L73 is the residue to know on this target: a greasy leucine in a surface loop, S71 to G75, with acidic D74 beside it and D79 just beyond on a strand. The target is an isopenicillin N synthase-like Fe(2+) 2OG dioxygenase domain-containing protein from Hypocreomycetidae, and the sequence shown may be only one domain of it.

Target sequence: MAVEVINYQRLLERDDDEIKRLAAICSNAGLFFLDLRGPDTEILLADLKPIIDAQRKFFGQKPEIKLPYASPLDGRGYDSFDEIFVQRLKLPRQEQVHGSLSLPEVLQAVETEVNNVSSRIDAILRDISMLLCQTLDPPVSTKVVDDPRNTGLSNLCLGISTAEAGTSVMGEHLDEDLLTITFYDEPFLEVLDRQTQTWKLVDVLEHLPIVNVGDRFQAFSDGRLHAPLHRVKQTANQIDLIMYDLDASVQQMC

The rest of the site is mixed. F81 adds an aromatic surface, R88 and K90 are basic, and a second loop carries M170, H173, L174 and acidic E172 and E176. R216 and D247 lie at the far side.

The binder is an 89-residue helical minibinder that meets the target mainly through helices 2, 3 and 5.

Starting binder: GSRFLREWAREGPSSPEAAKKFLKSFRLRDPREAREGLHEVESLILEFGRNTEALARYLREEFGMSEETARFVAENIENIRNKMKSLFS

This is the structural model for those sequences.
């Protein structure tokens, strides 16, 4: 399975050929590399390095420093899967929009970078989602993505895995969102190729994050968009991730 | 019914910390059943809405949950759904 590259600058310019490629990819493979190195988005890439440095410091701290940021039941904050050496810190977009996000001390030094990355990625994924909704025939409603203040459970997730190389870290799953973007420097993602029914390791392309369709977008599109089945493979002694999950907006019930 | 809710009934987590431990363990053991469990929880939210008492009774009758466990799950069902989405993705 070949993983295609989508140029976000061409999407911003509403290049018909790139938009058609985007829709075809998301209707078949359900994942692509996103090239953010154009003039309107390249500043986002510069913000990632200080965040990576700070999250490594946070995850390396003693449990008593990290645990105050744990959330027992609401899907945000610090979590660890100790059996497989995975740690995550989920930073809800809703809290950023409302100015109530509390960062761990070592991440406060990069608060500006965190806020910029979250807000810019949220806007990029909403733009891509609207293009997908509008390009499908018949079109899909954009109401689940057209209000950036209605965040659902959208979040920036900082992650680290330190399992021994070759270890199975997370079993196969679908993402429970609309779109997920992942910034990574080591191969970590295996995807089930639909045509061959074999697992394919996604390569690293320098500075290109990967975007995949979530199960909620597959459902909202009546299966016209495809959410790829995927799993995490520990390929190196340490894998650092910055991920953003775009969730559907909460619809008001009357 | 759902293996997820039957195992919740058997293990009996009735506090936020016990629920978090249960969810993490379940996700690692059986990610496919974890996803099915999330969809089942979402269906319960849709069916019962804000009717916590009816949901707690359903959980007791259909899955044999203790009164304490069924009340905890029913009162916290949306937070549990959100934590499942967070842990299972």
């Amino acid at each position: 399975m070949a993983v295609e590259v989508i140029n976000y600058q061409r999407l911003l310019e509403r290049d018909d050929d790139e938009i058609k490629r985007l829709a075809a990819i998301c209707s078949n493979a359900g994942l692509f590399f996103l090239d953010l190195r154009g003039p309107d988005t390249e500043i986002l890439l510069a913000d990632l390095k200080p965040i990576i440095d700070a999250q490594r410091k946070f995850f390396g701290q003693k449990p008593e420093i990290k645990l105050p940021y744990a959330s027992p039941l609401d899907g945000r904050g610090y979590d660890s899967f100790d059996e497989i050496f995975v740690q995550r810190l989920k930073l809800p977009r809703q809290e950023q929009v409302h100015g109530s996000l509390s960062l761990p001390e070592v991440l406060q030094a990069v608060e500006t970078e965190v806020n910029n990355v979250s807000s810019r990625i949220d806007a990029i994924l909403r733009d891509i989602s609207m293009l997908l909704c509008q390009t499908l025939d018949p079109p899909v409603s954009t109401k689940v993505v057209d209000d950036p203040r209605n965040t659902g459970l959208s979040n920036l997730c900082l992650g680290i895995s330190t399992a021994e190389a070759g270890t199975s870290v997370m079993g196969e799953h679908l993402d429970e969102d609309l779109l997920t973007i992942t910034f990574y420097d080591e191969p970590f993602l295996e995807v089930l190729d639909r045509q061959t029914q074999t697992w394919k390791l996604v390569d690293v392309l320098e500075h290109l994050p990967i975007v995949n369709v979530g199960d909620r977008f597959q459902a909202f599109s009546d299966g016209r968009l495809h959410a790829p089945l995927h799993r995490v493979k520990q390929t190196a002694n340490q894998i650092d991730l910055i991920m953003y999950d775009l969730d559907a907006s909460v619809q008001q019930m009357c | 019914g759902s293996r997820f809710l039957r195992e919740w009934a058997r293990e009996g987590p009735s506090s936020p910390e016990a629920a978090k431990k249960f969810l993490k363990s379940f996700r690692l053991r059986d990610p496919r059943e974890a996803r099915e469990g999330l969809h089942e929880v979402e269906s319960l939210i849709l069916e019962f809405g804000r009717n916590t008492e009816a949901l707690a009774r359903y959980l007791r009758e259909e899955f044999g949950m203790s009164e304490e466990t069924a009340r905890f799950v029913a009162e916290n069902i949306e937070n549990i759904r959100n934590k499942m989405k967070s842990l299972f993705s």

In the starting model, binder N79, I80 and K83 on helix 5 pack on target L73, binder K24 on helix 2 pairs with target D79, and binder E42 on helix 3 pairs with target R216. Each variant below is compared with the incumbent, the best design so far. The structures are models and every effect on binding is a computed score, not a measurement, so whether any of these designs really binds is unknown.

## E78D

This swap shortens an acidic side chain on the binder's helix 5. The predicted consequence for complex formation is a loss, and the starting design stays the incumbent.

Neither E78 nor D78 has a steady contact with the target. The changes are elsewhere: binder F72 now packs on target L73, and binder S86 and S89 pick up hydrogen bonds to target R88 and K90. Those are gains, so the contacts don't explain the result.

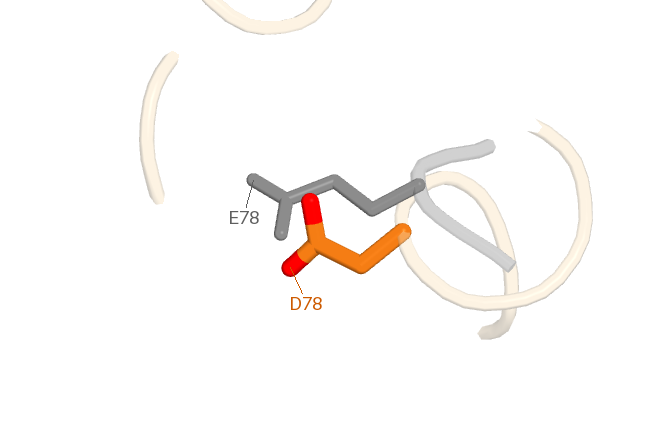
Close-up of E78D, with the old side chain gray, the new one orange and blue reserved for target residues, none of which is close enough to be drawn. Dashes in these pictures mark polar contacts in a single prediction; some don't hold up in repeat predictions, and the text doesn't count them.

## R27Q

This swap replaces a charged side chain with a neutral polar one on the binder's helix 2. The affinity flag is predicted UP, so Q27 is carried forward in the new incumbent.

R27 makes only slight contact with target F81, M170, G171 and H173, and Q27 has no steady contact at all. Around it, binder A19 and F72 gain packing on target L73, while binder L28 loses its packing on F81 and E83. With gains and losses this mixed, the cause stays open.

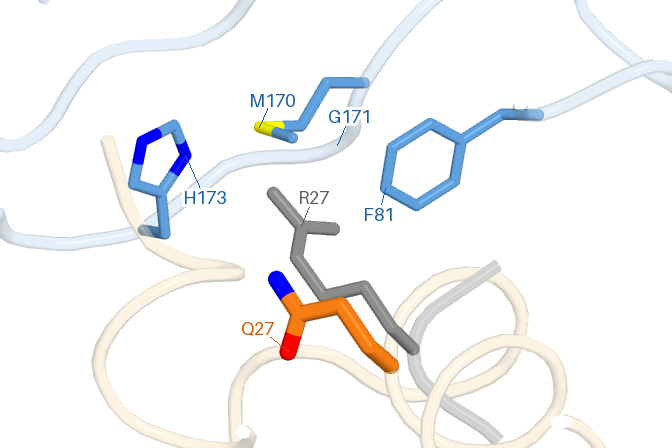
Close-up of R27Q near target residues F81, M170, G171 and H173.

## S86E

This swap puts a longer, acidic side chain near the end of the binder's helix 5. The modelled interface is likely much worse than the incumbent's, and S86 stays.

S86 packs on target G75 and K90, and its backbone hydrogen-bonds to K90. E86 forms a salt bridge with K90 but sits near the like charge of target D79, and the whole pose shifts. Binder K24 loses both its salt bridge to D79 and its hydrogen bond to the backbone of S80. A likely reason is size: glutamate needs more room than serine.

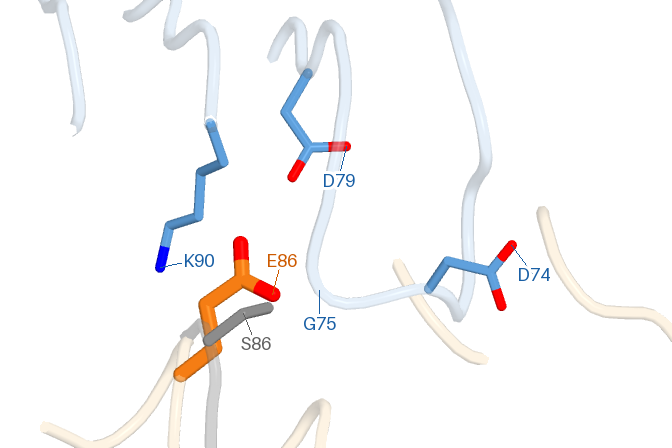
Close-up of S86E with target residues D74, G75, D79 and K90.

## K83L

This swap trades a charged side chain for a greasy one on the binder's helix 5. The variant is likely to bind the target less avidly than the incumbent, which keeps K83.

K83 packs on target L73 and forms a salt bridge with target D79. L83 keeps the packing and loses the salt bridge. Nearby, binder P16 and N76 gain contact with L73 while A19 loses it. The probable cost is the missing polar partner for D79, which leucine cannot supply.

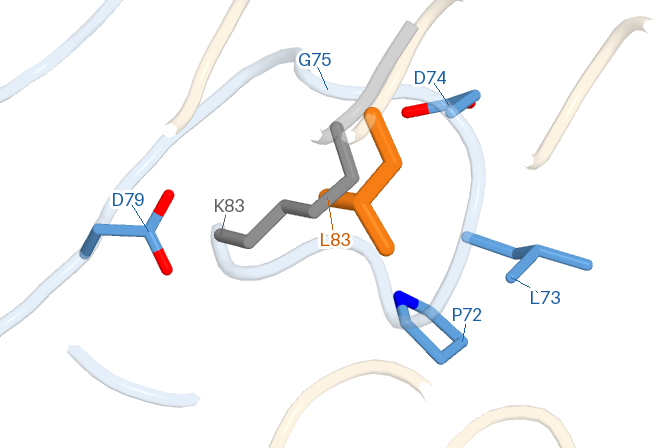
Close-up of K83L with target residues P72, L73, D74, G75 and D79.

## L87Q with F88V

Two neighbors change together at the end of the binder's helix 5: L87 becomes polar, and F88 becomes a smaller greasy residue. The predicted effect on binding is strongly detrimental, and neither swap is kept.

In the incumbent, L87 packs on target F81, and F88 packs on target H173 and E176. The model doesn't settle on a reliable placement for the double variant, so its new contacts can't be read. Nor can the pair alone say which swap does the harm.

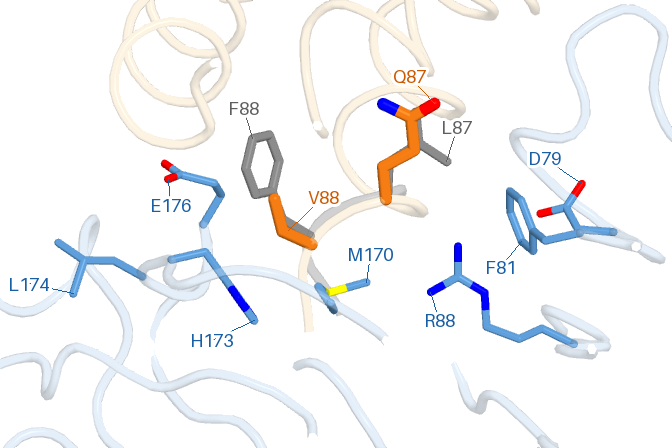
Close-up of F88V and L87Q with target residues D79, F81, R88, M170, H173, L174 and E176.

## K20R

This swap exchanges one basic side chain for a bulkier one on the binder's helix 2. It is predicted to compromise affinity for the target, and K20 stays.

K20 packs on target P72 and L73 and hydrogen-bonds to the backbone of S71. R20 keeps P72 and gains a salt bridge with target D79, but gives up L73 and the S71 hydrogen bond. Binder N79 and N82 also lose their packing on D74. The new salt bridge apparently doesn't repay what the loop loses.

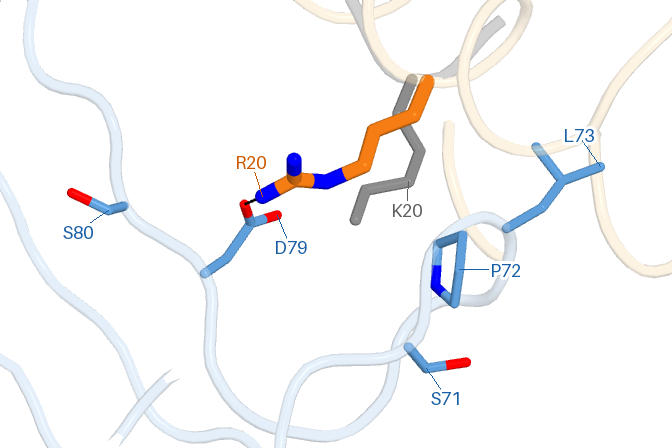
Close-up of K20R with target residues S71, P72, L73, D79 and S80.

## S86N

This swap returns to S86 on the binder's helix 5, this time with a neutral amide. For complex formation, the prediction is a large loss, and serine remains.

The incumbent's S86 packs on target G75 and K90, with its backbone hydrogen-bonded to K90. The variant has no dependable modelled pose, so N86 can't be given contacts. Asparagine carries no charge, so repulsion from D79 can't be the common thread with S86E. Extra size could be.

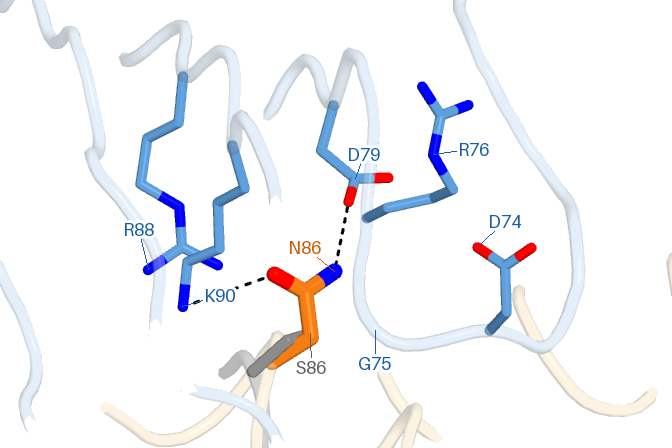
Close-up of S86N with target residues D74, G75, R76, D79, R88 and K90.

## P16W

This swap places a large aromatic side chain at the binder's P16, on helix 2. The affinity flag is predicted DOWN by a wide margin, and P16 stays.

P16 packs on target P72, at the edge of the L73 loop. With W16 the model finds no trustworthy arrangement, so there are no new contacts to compare. Tryptophan is far bulkier than proline, and the likely problem is that this edge has no room for it.

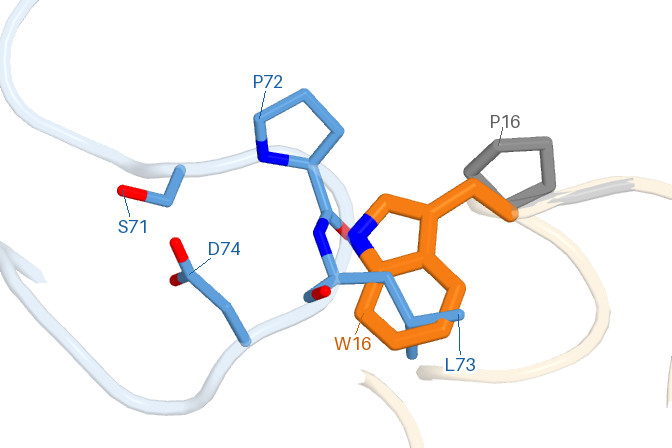
Close-up of P16W, laid onto the earlier design's pose, with target residues S71, P72, L73 and D74.

## L87K

This swap puts a charged side chain at the binder's L87, on helix 5. The interface is likely far worse than the incumbent's in the computed comparison, so L87 stays.

L87 packs on target F81, a greasy contact against an aromatic ring. The model of the lysine variant is too uncertain to give K87 any contacts. The plausible reason is polarity: a charged side chain is a poor replacement for leucine against phenylalanine.

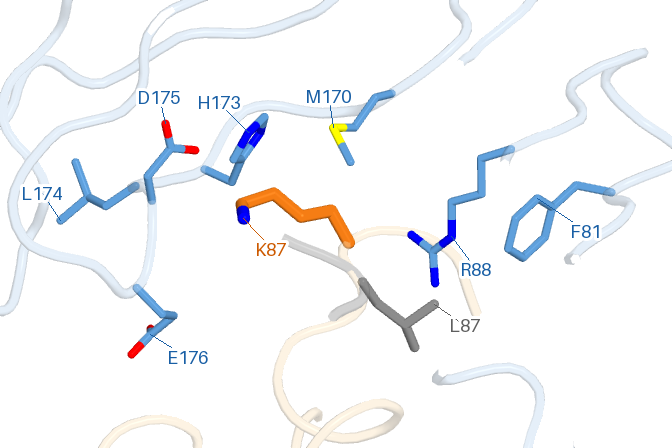
Close-up of L87K with target residues F81, R88, M170, H173, L174, D175 and E176.

## R32N with E42Q

Two charged residues on the binder's helix 3 become neutral together. The variant is likely to bind the target much less avidly than the incumbent, which keeps both R32 and E42.

R32 forms a salt bridge with target E172, and E42 forms one with target R216. N32 only grazes E172, and Q42 has no steady contact. Losing two salt bridges at once is a reasonable explanation, but nothing here separates the two swaps, so the blame can't be divided.

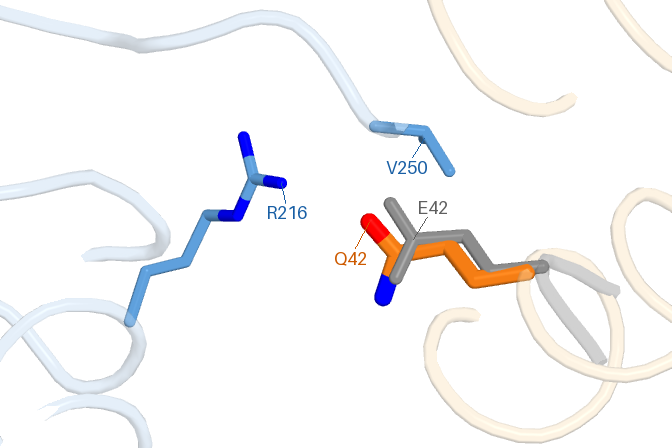
Close-up of E42Q, one of the two swaps, with target residues R216 and V250.

## K24R

This swap keeps the positive charge but changes its shape at the binder's K24, on helix 2. The predicted effect on binding is heavily detrimental, and lysine stays.

K24 does three things: it forms a salt bridge with target D79, hydrogen-bonds to the backbone of S80 and packs on F81. R24 keeps only the F81 packing and pairs with target E83 instead. Charge is conserved, so the loss probably comes from the larger arginine not reproducing lysine's pairing with D79 and S80.

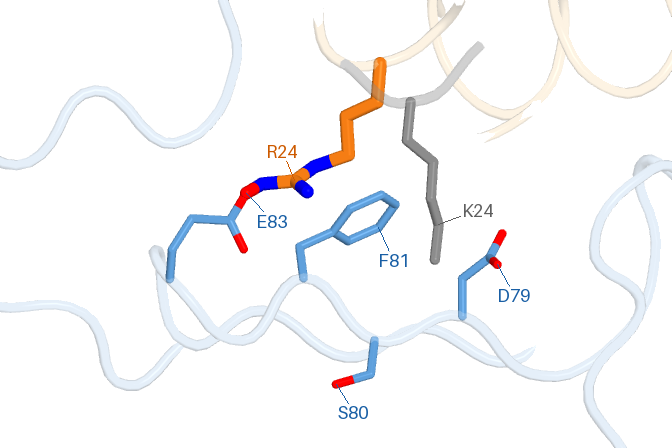
Close-up of K24R with target residues D79, S80, F81 and E83.

## K83Y

This swap puts an aromatic side chain with a hydroxyl at the binder's K83, on helix 5. It is predicted to boost affinity for the target strongly, and the new incumbent carries Y83 along with Q27.

K83 packs on target L73 and forms a salt bridge with D79. Y83 packs on L73, D74 and G75, and replaces the salt bridge with a hydrogen bond to D79. Binder A19 loses L73 and K20 loses P72, so the gain isn't free. Tyrosine likely suits the spot by joining a broad packing surface to a polar group, where leucine offers only the packing.

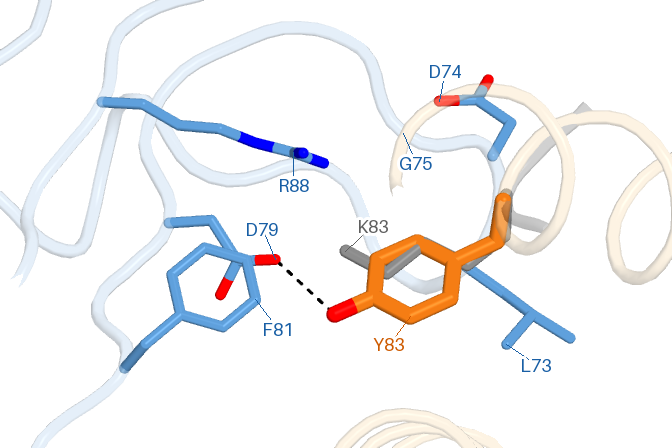
Close-up of K83Y with target residues L73, D74, G75, D79, F81 and R88.

## F88V

This swap tests the smaller greasy residue alone at the binder's F88, just past helix 5. For complex formation, the prediction is no real difference, and the incumbent keeps F88.

V88 still packs on target H173 and E176 and keeps the backbone-to-backbone hydrogen bond with E176, which fits the flat result. It also bears on the earlier pair: with F88V nearly harmless here, most of that loss points to L87Q, though the background now has Y83.

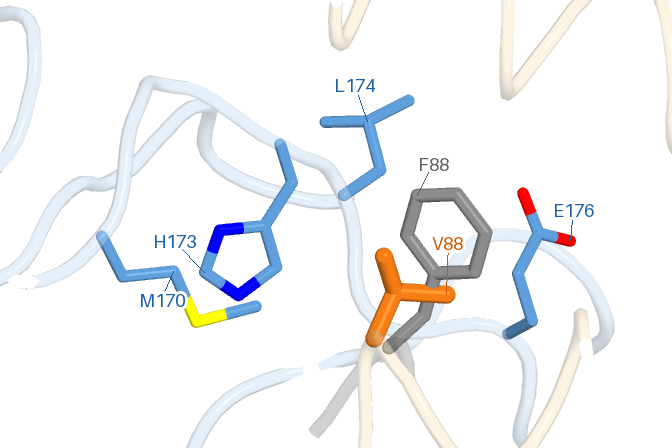
Close-up of F88V with target residues M170, H173, L174 and E176.

## S86D

This swap tries the shorter acid at the binder's S86, on helix 5. The affinity flag is predicted DOWN, and steeply, so serine stays.

S86 hydrogen-bonds to target R88 through both backbone and side chain, and packs on K90. D86 gains salt bridges with R88 and K90, yet sits near the like charge of D79. Farther off, binder E42 loses its salt bridge to target R216. As with glutamate and asparagine, a side chain larger than serine is the one explanation that fits all three.

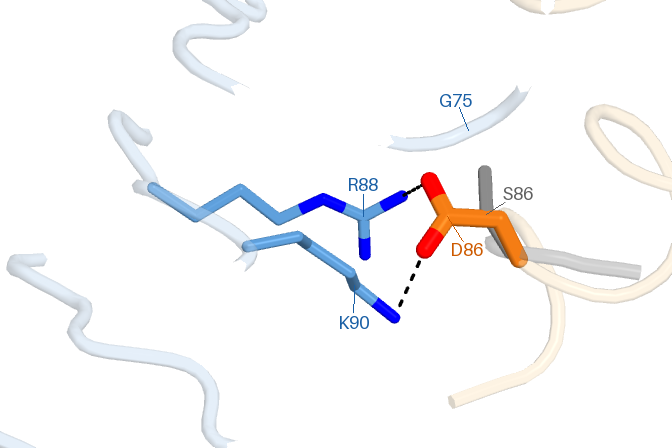
Close-up of S86D with target residues G75, R88 and K90.

## L87H

This swap puts a polar ring at the binder's L87, on helix 5. The computed interface is likely far worse than the incumbent's, and leucine stays.

H87 still packs on target F81, and it adds packing on D79 and a hydrogen bond to R88. Meanwhile binder N76 and I80 lose their packing on L73. The new polar contacts evidently don't compensate. Like lysine, histidine is more polar than leucine, which may be what F81 disfavors.

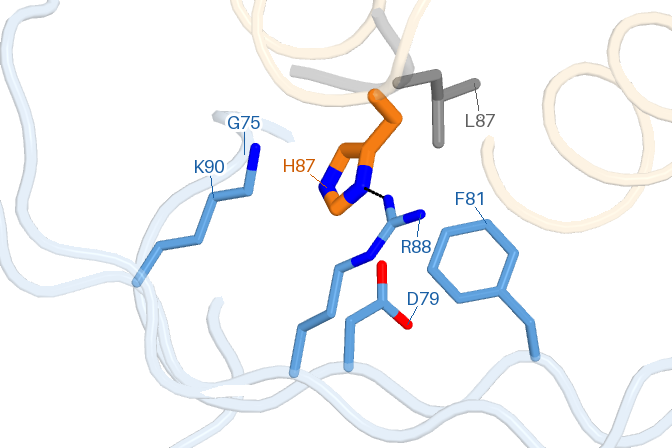
Close-up of L87H with target residues G75, D79, F81, R88 and K90.

## Q27N with R35Q

Two swaps come together: a shorter amide at the binder's Q27 on helix 2, and a neutral amide in place of R35 on helix 3. The variant is likely to bind the target more avidly than the incumbent, and both swaps are carried forward.

N27 only brushes target M170. R35 packs on target E176 and forms salt bridges with E176 and D215. Q35 gives those up, but packs on H173 and L174 and hydrogen-bonds to E176 and to the backbone of L174. Binder R32 also gains packing on E172 and L229. The visible change is mostly at Q35, but the two swaps were never separated, so the credit stays shared.

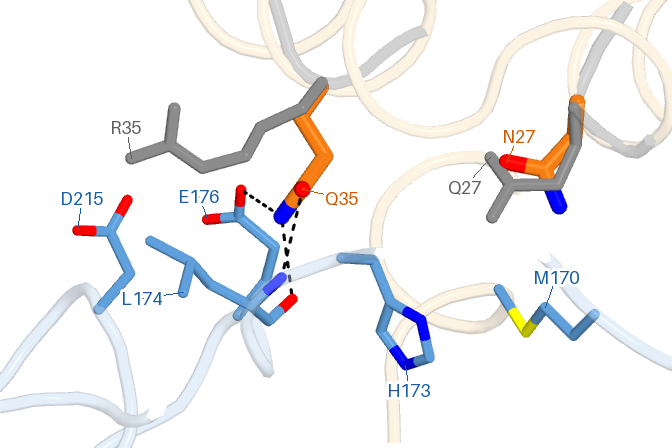
Close-up of R35Q and Q27N with target residues M170, H173, L174, E176 and D215.

## The best design

The last incumbent is the best overall, and is predicted to bind far better than the starting design. It differs by R27N, R35Q and K83Y.

Final binder: GSRFLREWAREGPSSPEAAKKFLKSFNLRDPREAQEGLHEVESLILEFGRNTEALARYLREEFGMSEETARFVAENIENIRNYMKSLFS

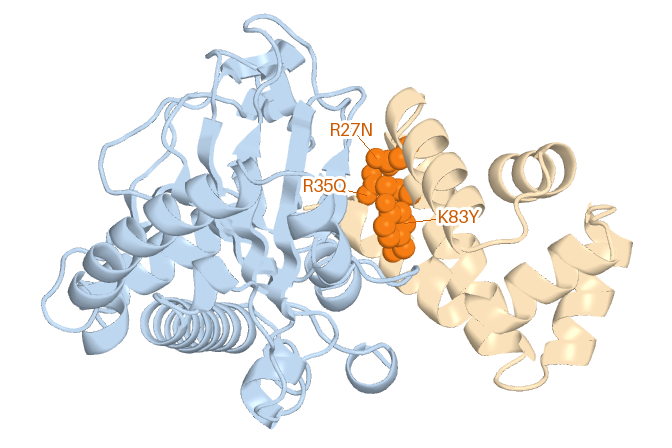
The whole final complex, with the target pale blue, the binder pale orange and the side chains that differ from the start as orange spheres.

## What this target wants

The predictions favor a binder that covers the L73 loop and still answers D79. Position 83 does both with tyrosine; leucine packs but leaves D79 without a partner. K24 and K20 are best left as lysines, since arginine at either one loses contacts it doesn't replace.

Position 87 calls for a greasy side chain against target F81: lysine and histidine both score far worse, and glutamine probably does too. Position 86 calls for something as small as serine, even though an acid there can pair with R88 and K90. P16 shouldn't become tryptophan.

On helix 3, keep R32 and E42 opposite target E172 and R216, remembering that they were only tested together. Position 88 tolerates phenylalanine or valine. Position 27 needs no arginine, and glutamine at 35 looks promising beside L174 and E176, but its share of the final gain is unresolved.